Engineer: K48 stands out in this site: a lysine on a helix, with the acidic binder residues H:D99 and L:E33 both reaching for it. The target is a BolA family transcriptional regulator from Gammaproteobacteria, possibly just one domain of it, and the binder is an antibody Fv. Residues without a prefix are the target's; H: and L: mark the binder's heavy and light chains, each numbered straight through from its first residue.
Target sequence: MINNSTIKEILGHRFKDAQIEVSGSESKFEARIISSEFESLKTIDRHKLVYQSLDSYIKSGEIHAISLKTLTPNEVS
Starting design, heavy then light variable domain: VH: QVQLVQSGAEVKKPGASVKVSCKASGYTSTVYNIHWVRQAPGQGLEWMGEIMEADDKINYNEKFNTRVTMTRDTSTSTVYMELSSLRSEDTAVYYCVLDFLSLETGVNVYWGQGTTVTVSS VL: DIQLTQSPSFLSASVGDRVTITCSASTSSNLLEWYQQKPGKAPKLLIYTVSSLKSGVPSRFSGSGSGTEFTLTISSLQPEDFATYYCHQSTRFRETFGQGTKLEIK

Modelled complex:
């Protein structure tokens, strides 16, 4: 069963130097990701990169829902 | 089921305008983009612009300068692309394209059936 | 302006062949897609974000690359694979398609 720390680890490997907060339970998660890699990317494109990183867990059904907040450092207020 | 249904073929004279509609239904994503892409006979795909719902923004391809306007009617789930000052080189099939994410299928890209616009004198 | 250059523009191949198509981008991005288009039809997404296979696309299709150089590979060509292939890149300001690679039966 996947948990918050596993998701955070996967995202941290993909988005190096990102600030990552993961919460949720029962296969329903929320992720807030702050990364300079999102600079110059539209919201949908940021989400595509996140989905790619989590693809195997989404396909296995271990993640039933995930809500994303994808930000650049400059977008954090 | 996701469906993108476009308005019918148009024949126009140079200097006129055309407005193509696209009704998009059957998807539930809250993060999506709607694009317009055209293809002249025997030619490749050319991106015209996009409505970025989550970013509350519209991007246009500068090639068209201000000849392209994209609008949206949320009450009918319909988007529009209007191209003004038509020229013969604007003869093409015009597609609306829906781009969204789903946990079941990941990235989803659906194309409308296309609208043929012919510009001739 | 953003440019995508595909190579080759035209390719003749036989059923069962391994086919490789390349896409060279003027701007580095991981938001690179591959589309297949058959005559009279709208394009169909095959690969997104460089290497992710779209659901329902046969596993003989694969994508790879990084930076500005990307590749679509068809490991064993089937009769239904004869089509035109486009790469596509998304950037902050626009979307861009490559000029296309027409794959014909030898």
């Amino acid at each position: 069963m996947i948990n918050n720390s596993t998701i955070k680890e996967i995202l941290g490997h993909r988005f190096k130097d990102a600030q990552i907060e993961v919460s949720g339970s029962e296969s329903k998660f929320e992720a807030r990701i702050i990364s300079s890699e999102f600079e110059s990317l539209k919201t949908i494109d940021r989400h595509k990169l996140v989905y790619q990183s989590l693809d195997s867990y989404i396909k296995s059904g271990e993640i039933h829902a995930i809500s994303l907040k994808t930000l650049t450092p400059n977008e954090v207020s | 089921q996701v469906q993108l249904v476009q308005s019918g073929a148009e024949v126009k004279k140079p200097g006129a305008s055309v407005k193509v509609s696209c009704k998009a239904s059957g998807y539930t994503s809250t993060v999506y983009n709607i694009h317009w892409v055209r293809q002249a006979p025997g030619q490749g795909l050319e991106w015209m612009g996009e409505i970025m719902e989550a970013d509350d923004k519209i991007n246009y391809n500068e090639k068209f300068n201000t000849r392209v306007t994209m609008t949206r009617d949320t009450s009918t789930s319909t988007v529009y692309m209007e191209l003004s000052s038509l020229r013969s080189e604007d003869t093409a099939v015009y597609y609306c394209v829906l781009d969204f994410l789903s946990l079941e299928t990941g990235v989803n890209v659906y194309w409308g059936q296309g609208t043929t616009v012919t510009v001739s004198s | 302006d953003i440019q995508l250059t595909q190579s080759p523009s035209f390719l003749s191949a036989s059923v069962g062949d391994r086919v490789t198509i390349t896409c060279s981008a003027s701007t580095s991005s991981n938001l690179l897609e591959w589309y297949q288009q058959k005559p009279g039809k709208a394009p169909k997404l095959l690969i997104y974000t460089v290497s992710s296979l779209k659901s329902g696309v046969p596993s003989r299709f694969s994508g790879s690359g990084s930076g500005t150089e990307f590749t679509l590979t068809i490991s064993s060509l089937q009769p239904e694979d004869f089509a035109t292939y486009y790469c596509h890149q998304s950037t902050r300001f626009r979307e861009t398609f490559g000029q296309g690679t027409k794959l014909e039966i030898k």
What else holds the starting complex together?

Analyst: First, a caution: the structures and the effects on binding are all a model's estimates, reasonable perhaps, but not measurements. In the modelled complex, K42 sits in a loop between two acids, H:E50 and L:E95. H:D55 hydrogen-bonds to T43, and L:S90 to D45. H:L101 and H:L103 cover a greasier patch around Y51, and L:L31 lies against L41 and K48. L:R92 pairs backbone to backbone with S40, while L:T49 and L:S52 hold Q52. This design is the first incumbent.

Engineer: Take H:N59Q+H:V107Q, one mutation just past CDR-H2's tip and one late in CDR-H3. Any predicted binding penalty?

Analyst: Yes, a penalty is predicted, so the incumbent stays. H:N59 only grazes K42, and H:Q59 loses even that. H:Q107 still rests on K48, as the valine does. The clearer losses are elsewhere: L:E33 drops its salt bridge with K48, and L:L31 leaves L41. The contacts don't say which mutation is responsible.

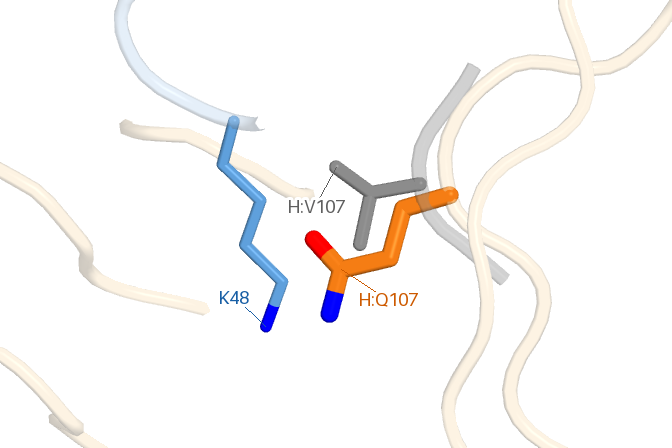
Close-up of H:V107Q, with the old side chain in gray, the new one in orange and the target's K48 in blue. Dashes in these pictures mark polar contacts in a single prediction; only those that persist from model to model count as bonds in the text.

Engineer: Next, H:Y32L in CDR-H1 with L:S52N in CDR-L2. Does the pair make this a better binder, by prediction?

Analyst: No, a worse one is predicted, and the incumbent is unchanged. H:L32 grazes I44 much as the tyrosine does, and L:N52 keeps the hydrogen bond to Q52. But L:T49 gives up a hydrogen bond to Q52, and L:E33 again loses K48. Fewer polar ties may explain the drop, though neither mutation can be singled out.

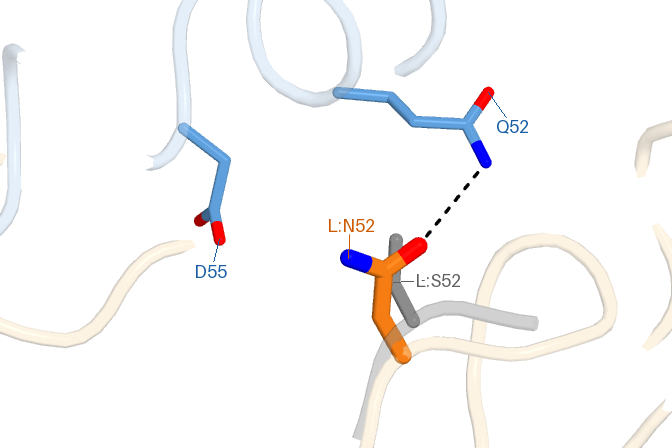
Close-up of L:S52N, with the target's Q52 and D55.

Engineer: Hypothetically, would L:E33R+L:S51F, in CDR-L1 and CDR-L2, make the binder worse or better?

Analyst: Much worse, according to the model, which can't settle on a way for this variant to bind. The incumbent has L:E33 paired with K48 and L:S51 just brushing Q52. An arginine at L:33 would set positive charge against positive charge at K48, a likely problem. With no trustworthy pose, the part played by L:F51 stays unknown.

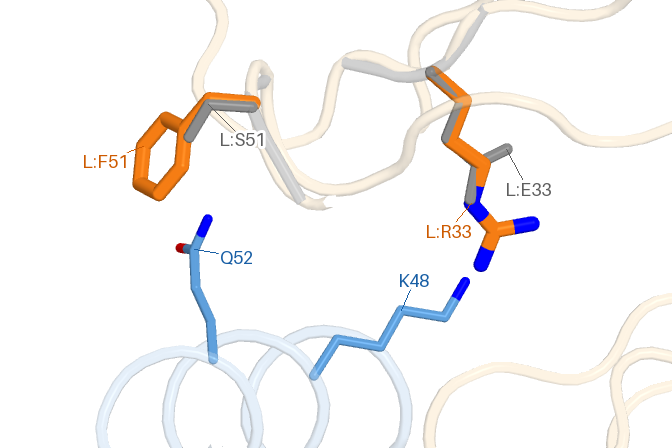
Close-up of L:E33R and L:S51F, the variant laid onto the earlier design's pose, with the target's K48 and Q52.

Engineer: True or false: relative to the incumbent, H:S102G+L:T91S, one in each chain's CDR3, would favor binding.

Analyst: False; predicted binding is about the same, and the variant isn't adopted. Both residues start with only glancing contacts. Afterward, the backbone of H:G102 hydrogen-bonds to Y51 and that of L:S91 to K42. H:E104 also picks up H64. Against that, H:L103 leaves Y51 and I58 for S67. The polar gains and the lost greasy contacts may simply cancel.

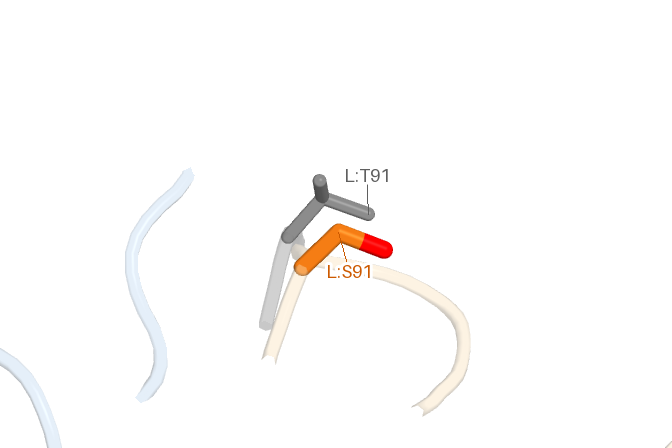
Close-up of L:T91S, with no target residue close enough to be drawn.

Engineer: With H:N33D in CDR-H1 and L:R92K in CDR-L3, does the variant bind more tightly than the incumbent?

Analyst: No, binding is predicted to be essentially unchanged, so the incumbent holds. H:N33 merely skims K42 and I44, whereas H:D33 forms a salt bridge with K42. Meanwhile L:K92 loses the arginine's hold on S40, and L:E33 lets go of K48. The new charge pair may be offset by those losses, or add little where K42 already has two acidic partners.

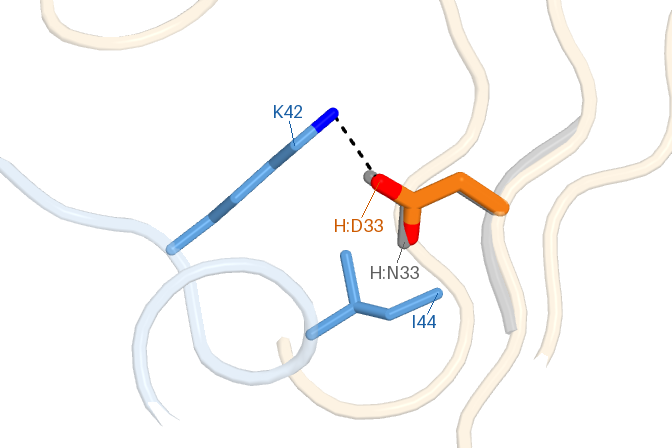
Close-up of H:N33D, with the target's K42 and I44.

Engineer: L:Y48K is in the framework and L:S90I in CDR-L3. Is predicted binding gained or reduced?

Analyst: Reduced, and by a large margin; the incumbent stays. L:Y48 sits at the edge near Q52 and D55, while L:S90 hydrogen-bonds to D45. Isoleucine's side chain can't make that bond, which may contribute. The variant has no reliable predicted pose, however, so the damage can't be divided between the two.

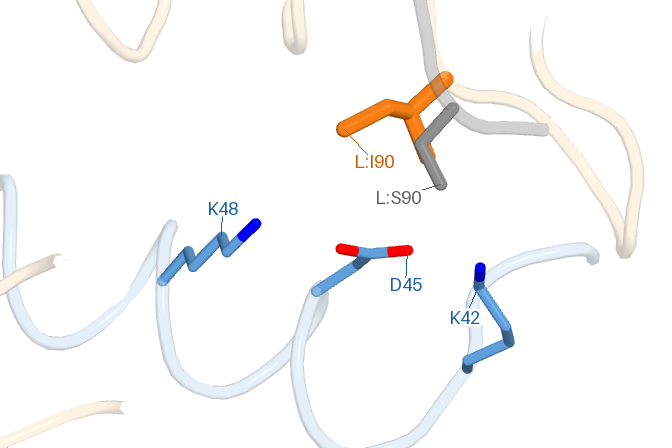
Close-up of L:S90I, with the target's K42, D45 and K48.

Engineer: Any predicted penalty from H:S102Y+L:N30D, in CDR-H3 and CDR-L1?

Analyst: Yes, a penalty, and the incumbent remains. L:D30 does gain a salt bridge with R14, which the asparagine only brushes. H:Y102 touches Y51 no more firmly than the serine. Elsewhere H:A54 comes off T43 and L:S52 loses Q52. Tyrosine's bulk may disturb the fit, but the pairing leaves that open. A new salt bridge alone doesn't guarantee a better prediction.

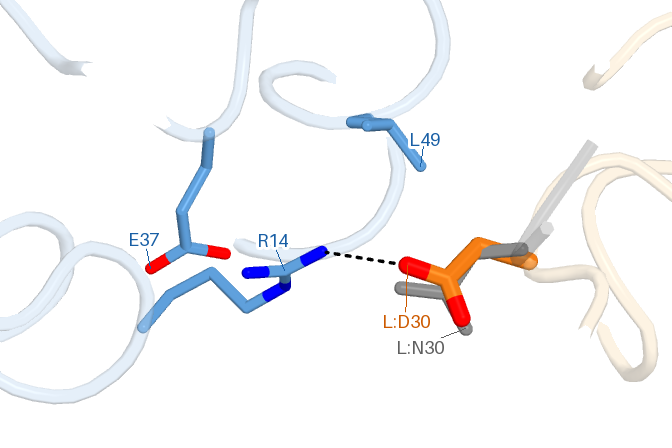
Close-up of L:N30D, with the target's R14, E37 and L49.

Engineer: Does H:E50V+H:A54H, both in CDR-H2, make a better binder in the model's view?

Analyst: No, it's predicted to be worse, so neither mutation is kept. H:E50 has a salt bridge with K42, and H:V50 has no steady contact at all. Valine carries no charge to answer the lysine, a plausible cause. H:H54 also loses the alanine's contact with T43, so the blame may be shared.

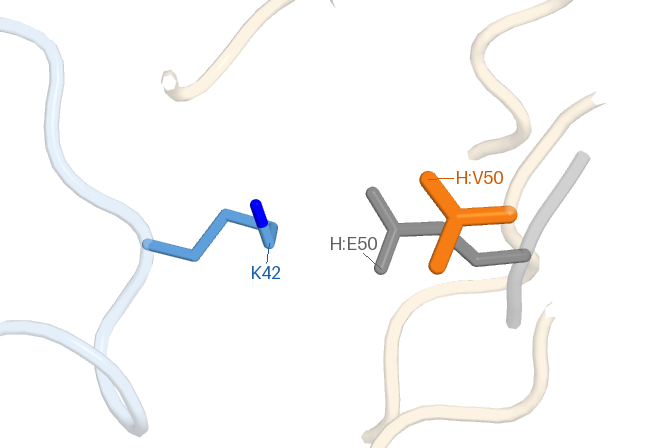
Close-up of H:E50V, with the target's K42.

Engineer: Hypothetically, would H:D55N in CDR-H2 plus L:L31W in CDR-L1 leave the binder worse or better?

Analyst: Far worse, by prediction, and the incumbent is untouched. H:D55 hydrogen-bonds to T43, and L:L31 nestles among L41, D45, K48 and L49. Tryptophan is much larger than leucine and may not fit there. That's only a guess, since the variant yields no dependable pose and H:N55 changes at the same time.

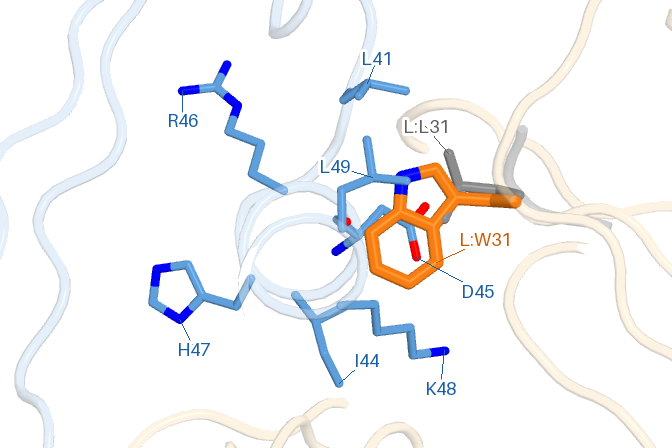
Close-up of L:L31W, the variant laid onto the earlier design's pose, with the target's L41, I44, D45, R46, H47, K48 and L49.

Engineer: True or false: H:D99E+L:R92N, both in CDR3 loops, would favor binding relative to the incumbent.

Analyst: True, as predicted: this variant is better and becomes the incumbent, carrying both mutations. H:E99 keeps the aspartate's contact with I44 and salt bridge with K48, despite coming near the acidic D45. L:N92 keeps the backbone pairing with S40 and adds a hydrogen bond. H:L101 now reaches I44, and L:F93 covers S40 and L41. Glutamate's extra length may help, but the two mutations aren't separated.

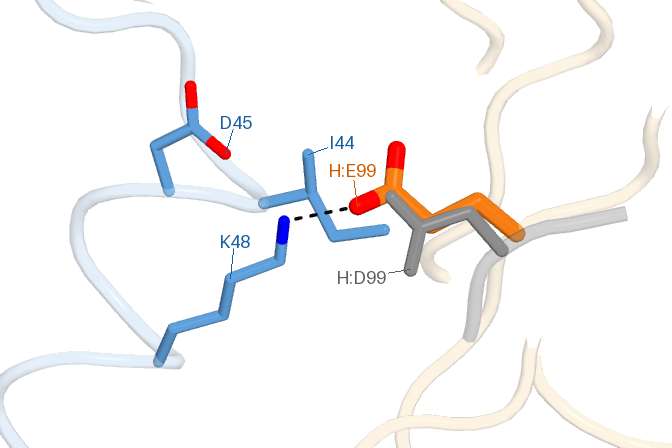
Close-up of H:D99E, with the target's I44, D45 and K48.

Engineer: On that new background, does H:N33E+H:H35Y, both in CDR-H1, bind more tightly?

Analyst: No, predicted binding is about level, and the incumbent stays. H:E33 gains a salt bridge with K42 and firmer contact with I44. H:Y35 loses the histidine's faint touch on K42. As H:E50 and L:E95 already neutralize K42, another acid there may be redundant, which also fits the result with H:D33.

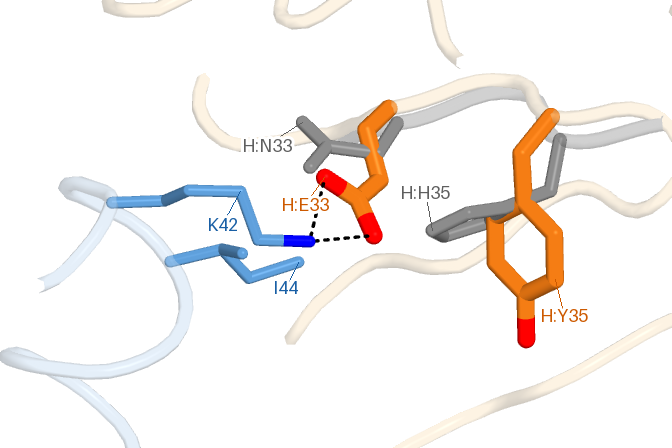
Close-up of H:N33E and H:H35Y, with the target's K42 and I44.

Engineer: Is predicted binding gained or reduced with H:L101V+L:S90K, again one in each CDR3?

Analyst: Reduced, so the incumbent is retained. H:L101 spans I44, H47, K48 and Y51; H:V101 keeps only Y51. The smaller side chain probably covers less greasy surface. L:K90 gains a salt bridge with D45, but sits near two other lysines, K42 and K48. Either change could contribute.

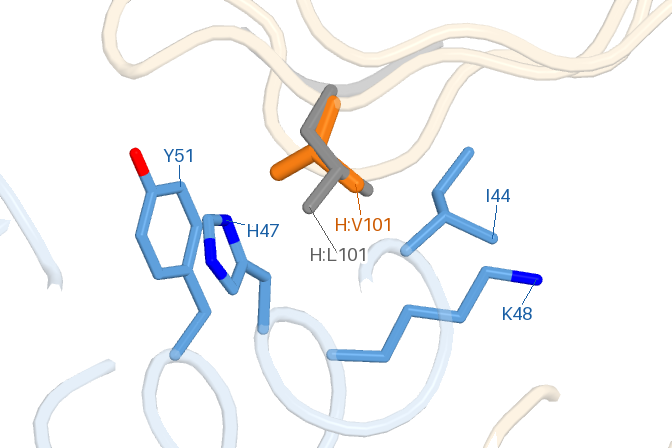
Close-up of H:L101V, with the target's I44, H47, K48 and Y51.

Engineer: Any predicted penalty from L:E33D+L:S90L, in CDR-L1 and CDR-L3?

Analyst: Yes, a penalty; the incumbent stands. L:E33 only skims K48 in this background, and the shorter L:D33 has no steady contact. L:L90 replaces the serine's hydrogen bond to D45 with a glancing touch. Leucine's side chain can't hydrogen-bond, a likely cost, though L:E33D may contribute too.

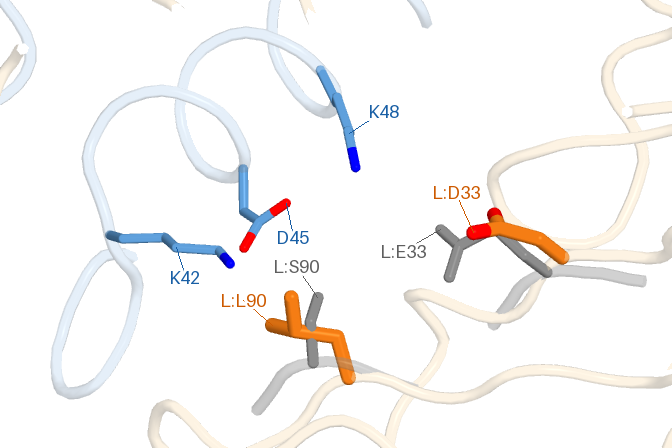
Close-up of L:S90L and L:E33D, with the target's K42, D45 and K48.

Engineer: H:D55E is in CDR-H2 and H:G106L in CDR-H3. Is this a better binder, by prediction?

Analyst: Yes, it's predicted to be better, and both mutations carry forward in a new incumbent. H:E55 keeps the aspartate's hydrogen bonds to T43, including one to its backbone. H:G106 touches nothing steadily, but H:L106 settles on Y51 and I58. The added greasy contact is the likelier source of the gain, though H:D55E isn't tested alone.

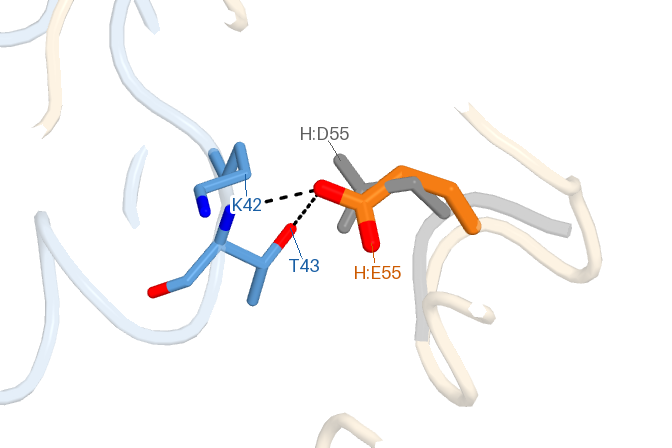
Close-up of H:D55E, with the target's K42 and T43.

Engineer: Hypothetically, would H:E99D+L:N92H make the binder worse or better?

Analyst: Worse, by prediction, and the incumbent keeps H:E99 and L:N92. H:D99 holds its salt bridge with K48 but no longer lies along that side chain, perhaps because it's shorter. L:H92 loses the hydrogen bonds to S40 and merely brushes it. Both changes weaken contacts, so neither can take all the blame.

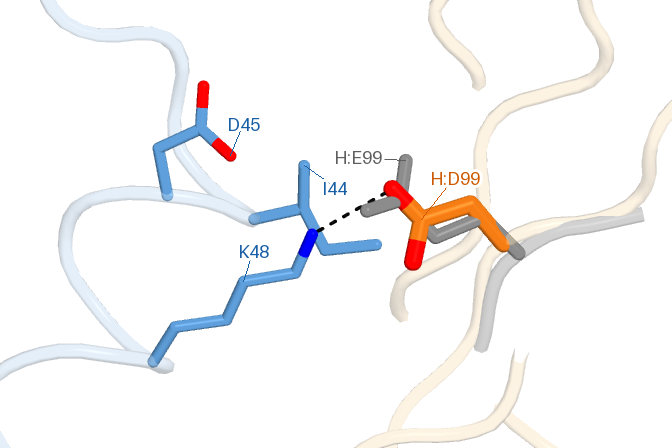
Close-up of H:E99D, with the target's I44, D45 and K48.

Engineer: True or false: H:E99Q+L:F93Y, in the same two loops, would favor binding over the incumbent.

Analyst: False; predicted binding is about unchanged, and the variant isn't adopted. H:Q99 still covers I44 and K48, trading the salt bridge for a hydrogen bond. Losing attraction to K48 may be balanced by losing repulsion from D45. L:Y93 contacts S40, L41 and K42 just as the phenylalanine does.

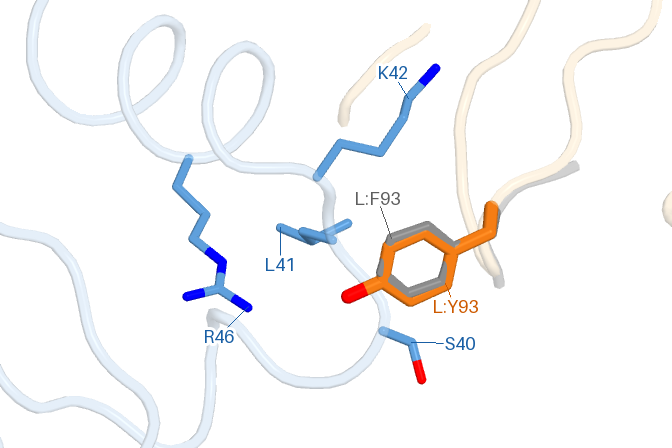
Close-up of L:F93Y, with the target's S40, L41, K42 and R46.

Engineer: L:S52N returns, now with L:E95D in CDR-L3. Does this variant bind more tightly than the incumbent?

Analyst: Yes, tighter binding is predicted, and both mutations join the incumbent. L:N52 keeps the hydrogen bond to Q52, and L:D95 keeps the salt bridge with K42. L:T91 gains L41, while H:E99 loses some contact with K48. These small shifts don't clearly explain the improvement. L:S52N sits in a losing pair earlier and a winning one here, so its own effect is unresolved.

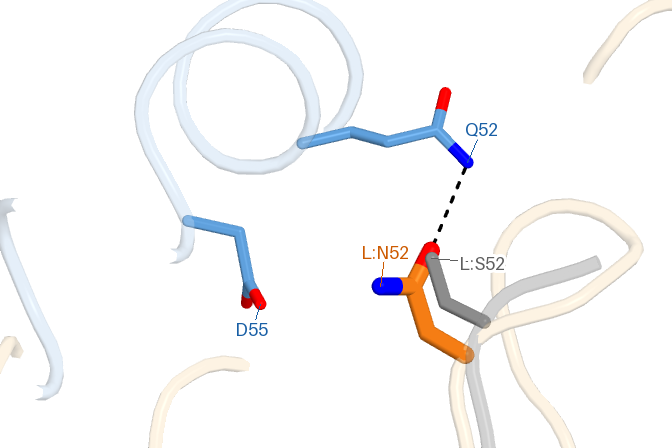
Close-up of L:S52N, with the target's Q52 and D55.

Engineer: And H:F100Y+H:S102H, both in CDR-H3: is predicted binding gained or reduced?

Analyst: Neither; it's about the same, and the incumbent stays. H:Y100 grazes I44 as the phenylalanine does, and H:H102 loses the serine's weak touch on Y51. H:L103 exchanges I66 for I63 and H64. With so little contact at either position to begin with, a flat result is unsurprising.

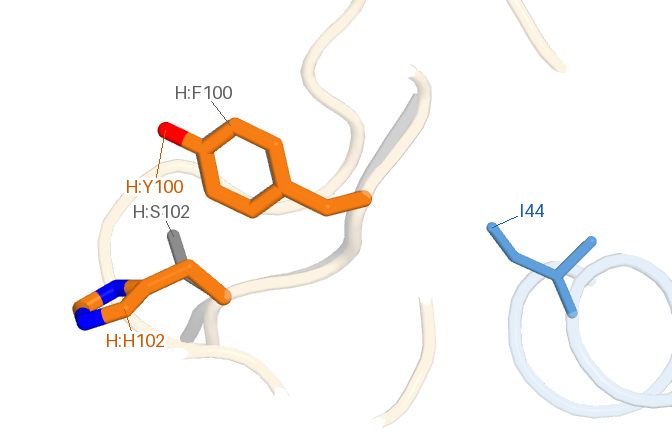
Close-up of H:F100Y and H:S102H, with the target's I44.

Engineer: Which design is the overall best, then?

Analyst: The one carrying H:D55E, H:D99E, H:G106L, L:S52N, L:R92N and L:E95D. It's predicted to be far better than the start, with a confidently modelled interface, though whether it really binds is unknown.
Final design, heavy then light variable domain: VH: QVQLVQSGAEVKKPGASVKVSCKASGYTSTVYNIHWVRQAPGQGLEWMGEIMEAEDKINYNEKFNTRVTMTRDTSTSTVYMELSSLRSEDTAVYYCVLEFLSLETLVNVYWGQGTTVTVSS VL: DIQLTQSPSFLSASVGDRVTITCSASTSSNLLEWYQQKPGKAPKLLIYTVSNLKSGVPSRFSGSGSGTEFTLTISSLQPEDFATYYCHQSTNFRDTFGQGTKLEIK

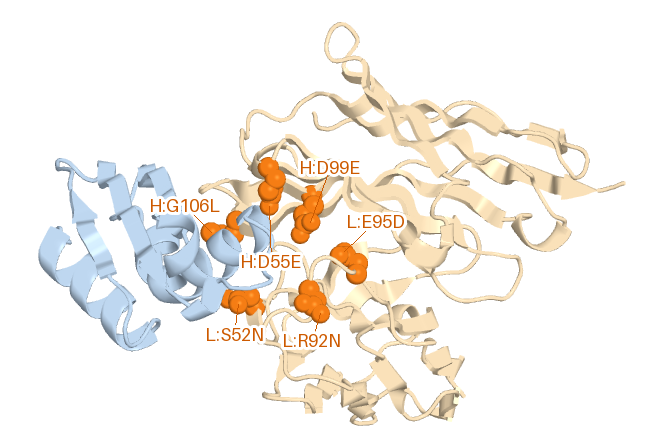
The whole final complex, target pale blue and binder pale orange, with the side chains that differ from the start as orange spheres.

Engineer: What does this target want from a binder?

Analyst: The predictions favor acids around K42: H:E50 and L:95, where glutamate and aspartate both form the salt bridge. A third acid at H:33 adds nothing visible. Facing K48, H:99 seems to want length: glutamate appears in a winning pair, glutamine ranks level, and the return to aspartate falls in a losing one. At H:55, an acid that hydrogen-bonds to T43 suits the site.

They also favor greasy side chains from CDR-H3 over I44, Y51 and I58: leucines at H:101, H:103 and probably H:106. On the light chain, leucine at L:31 and an aromatic at L:93 suit the L41 side. L:S90 looks best left small and polar beside D45, since isoleucine, lysine and leucine all appear in losing variants. Asparagine fits at L:92 against S40 and is at least tolerated at L:52 against Q52.

What to avoid: removing the acid at H:50, placing positive charge at L:33, shrinking H:L101, or forcing tryptophan into L:31. Each of those warnings comes from a paired variant, so each is a lead to test singly, not a settled rule.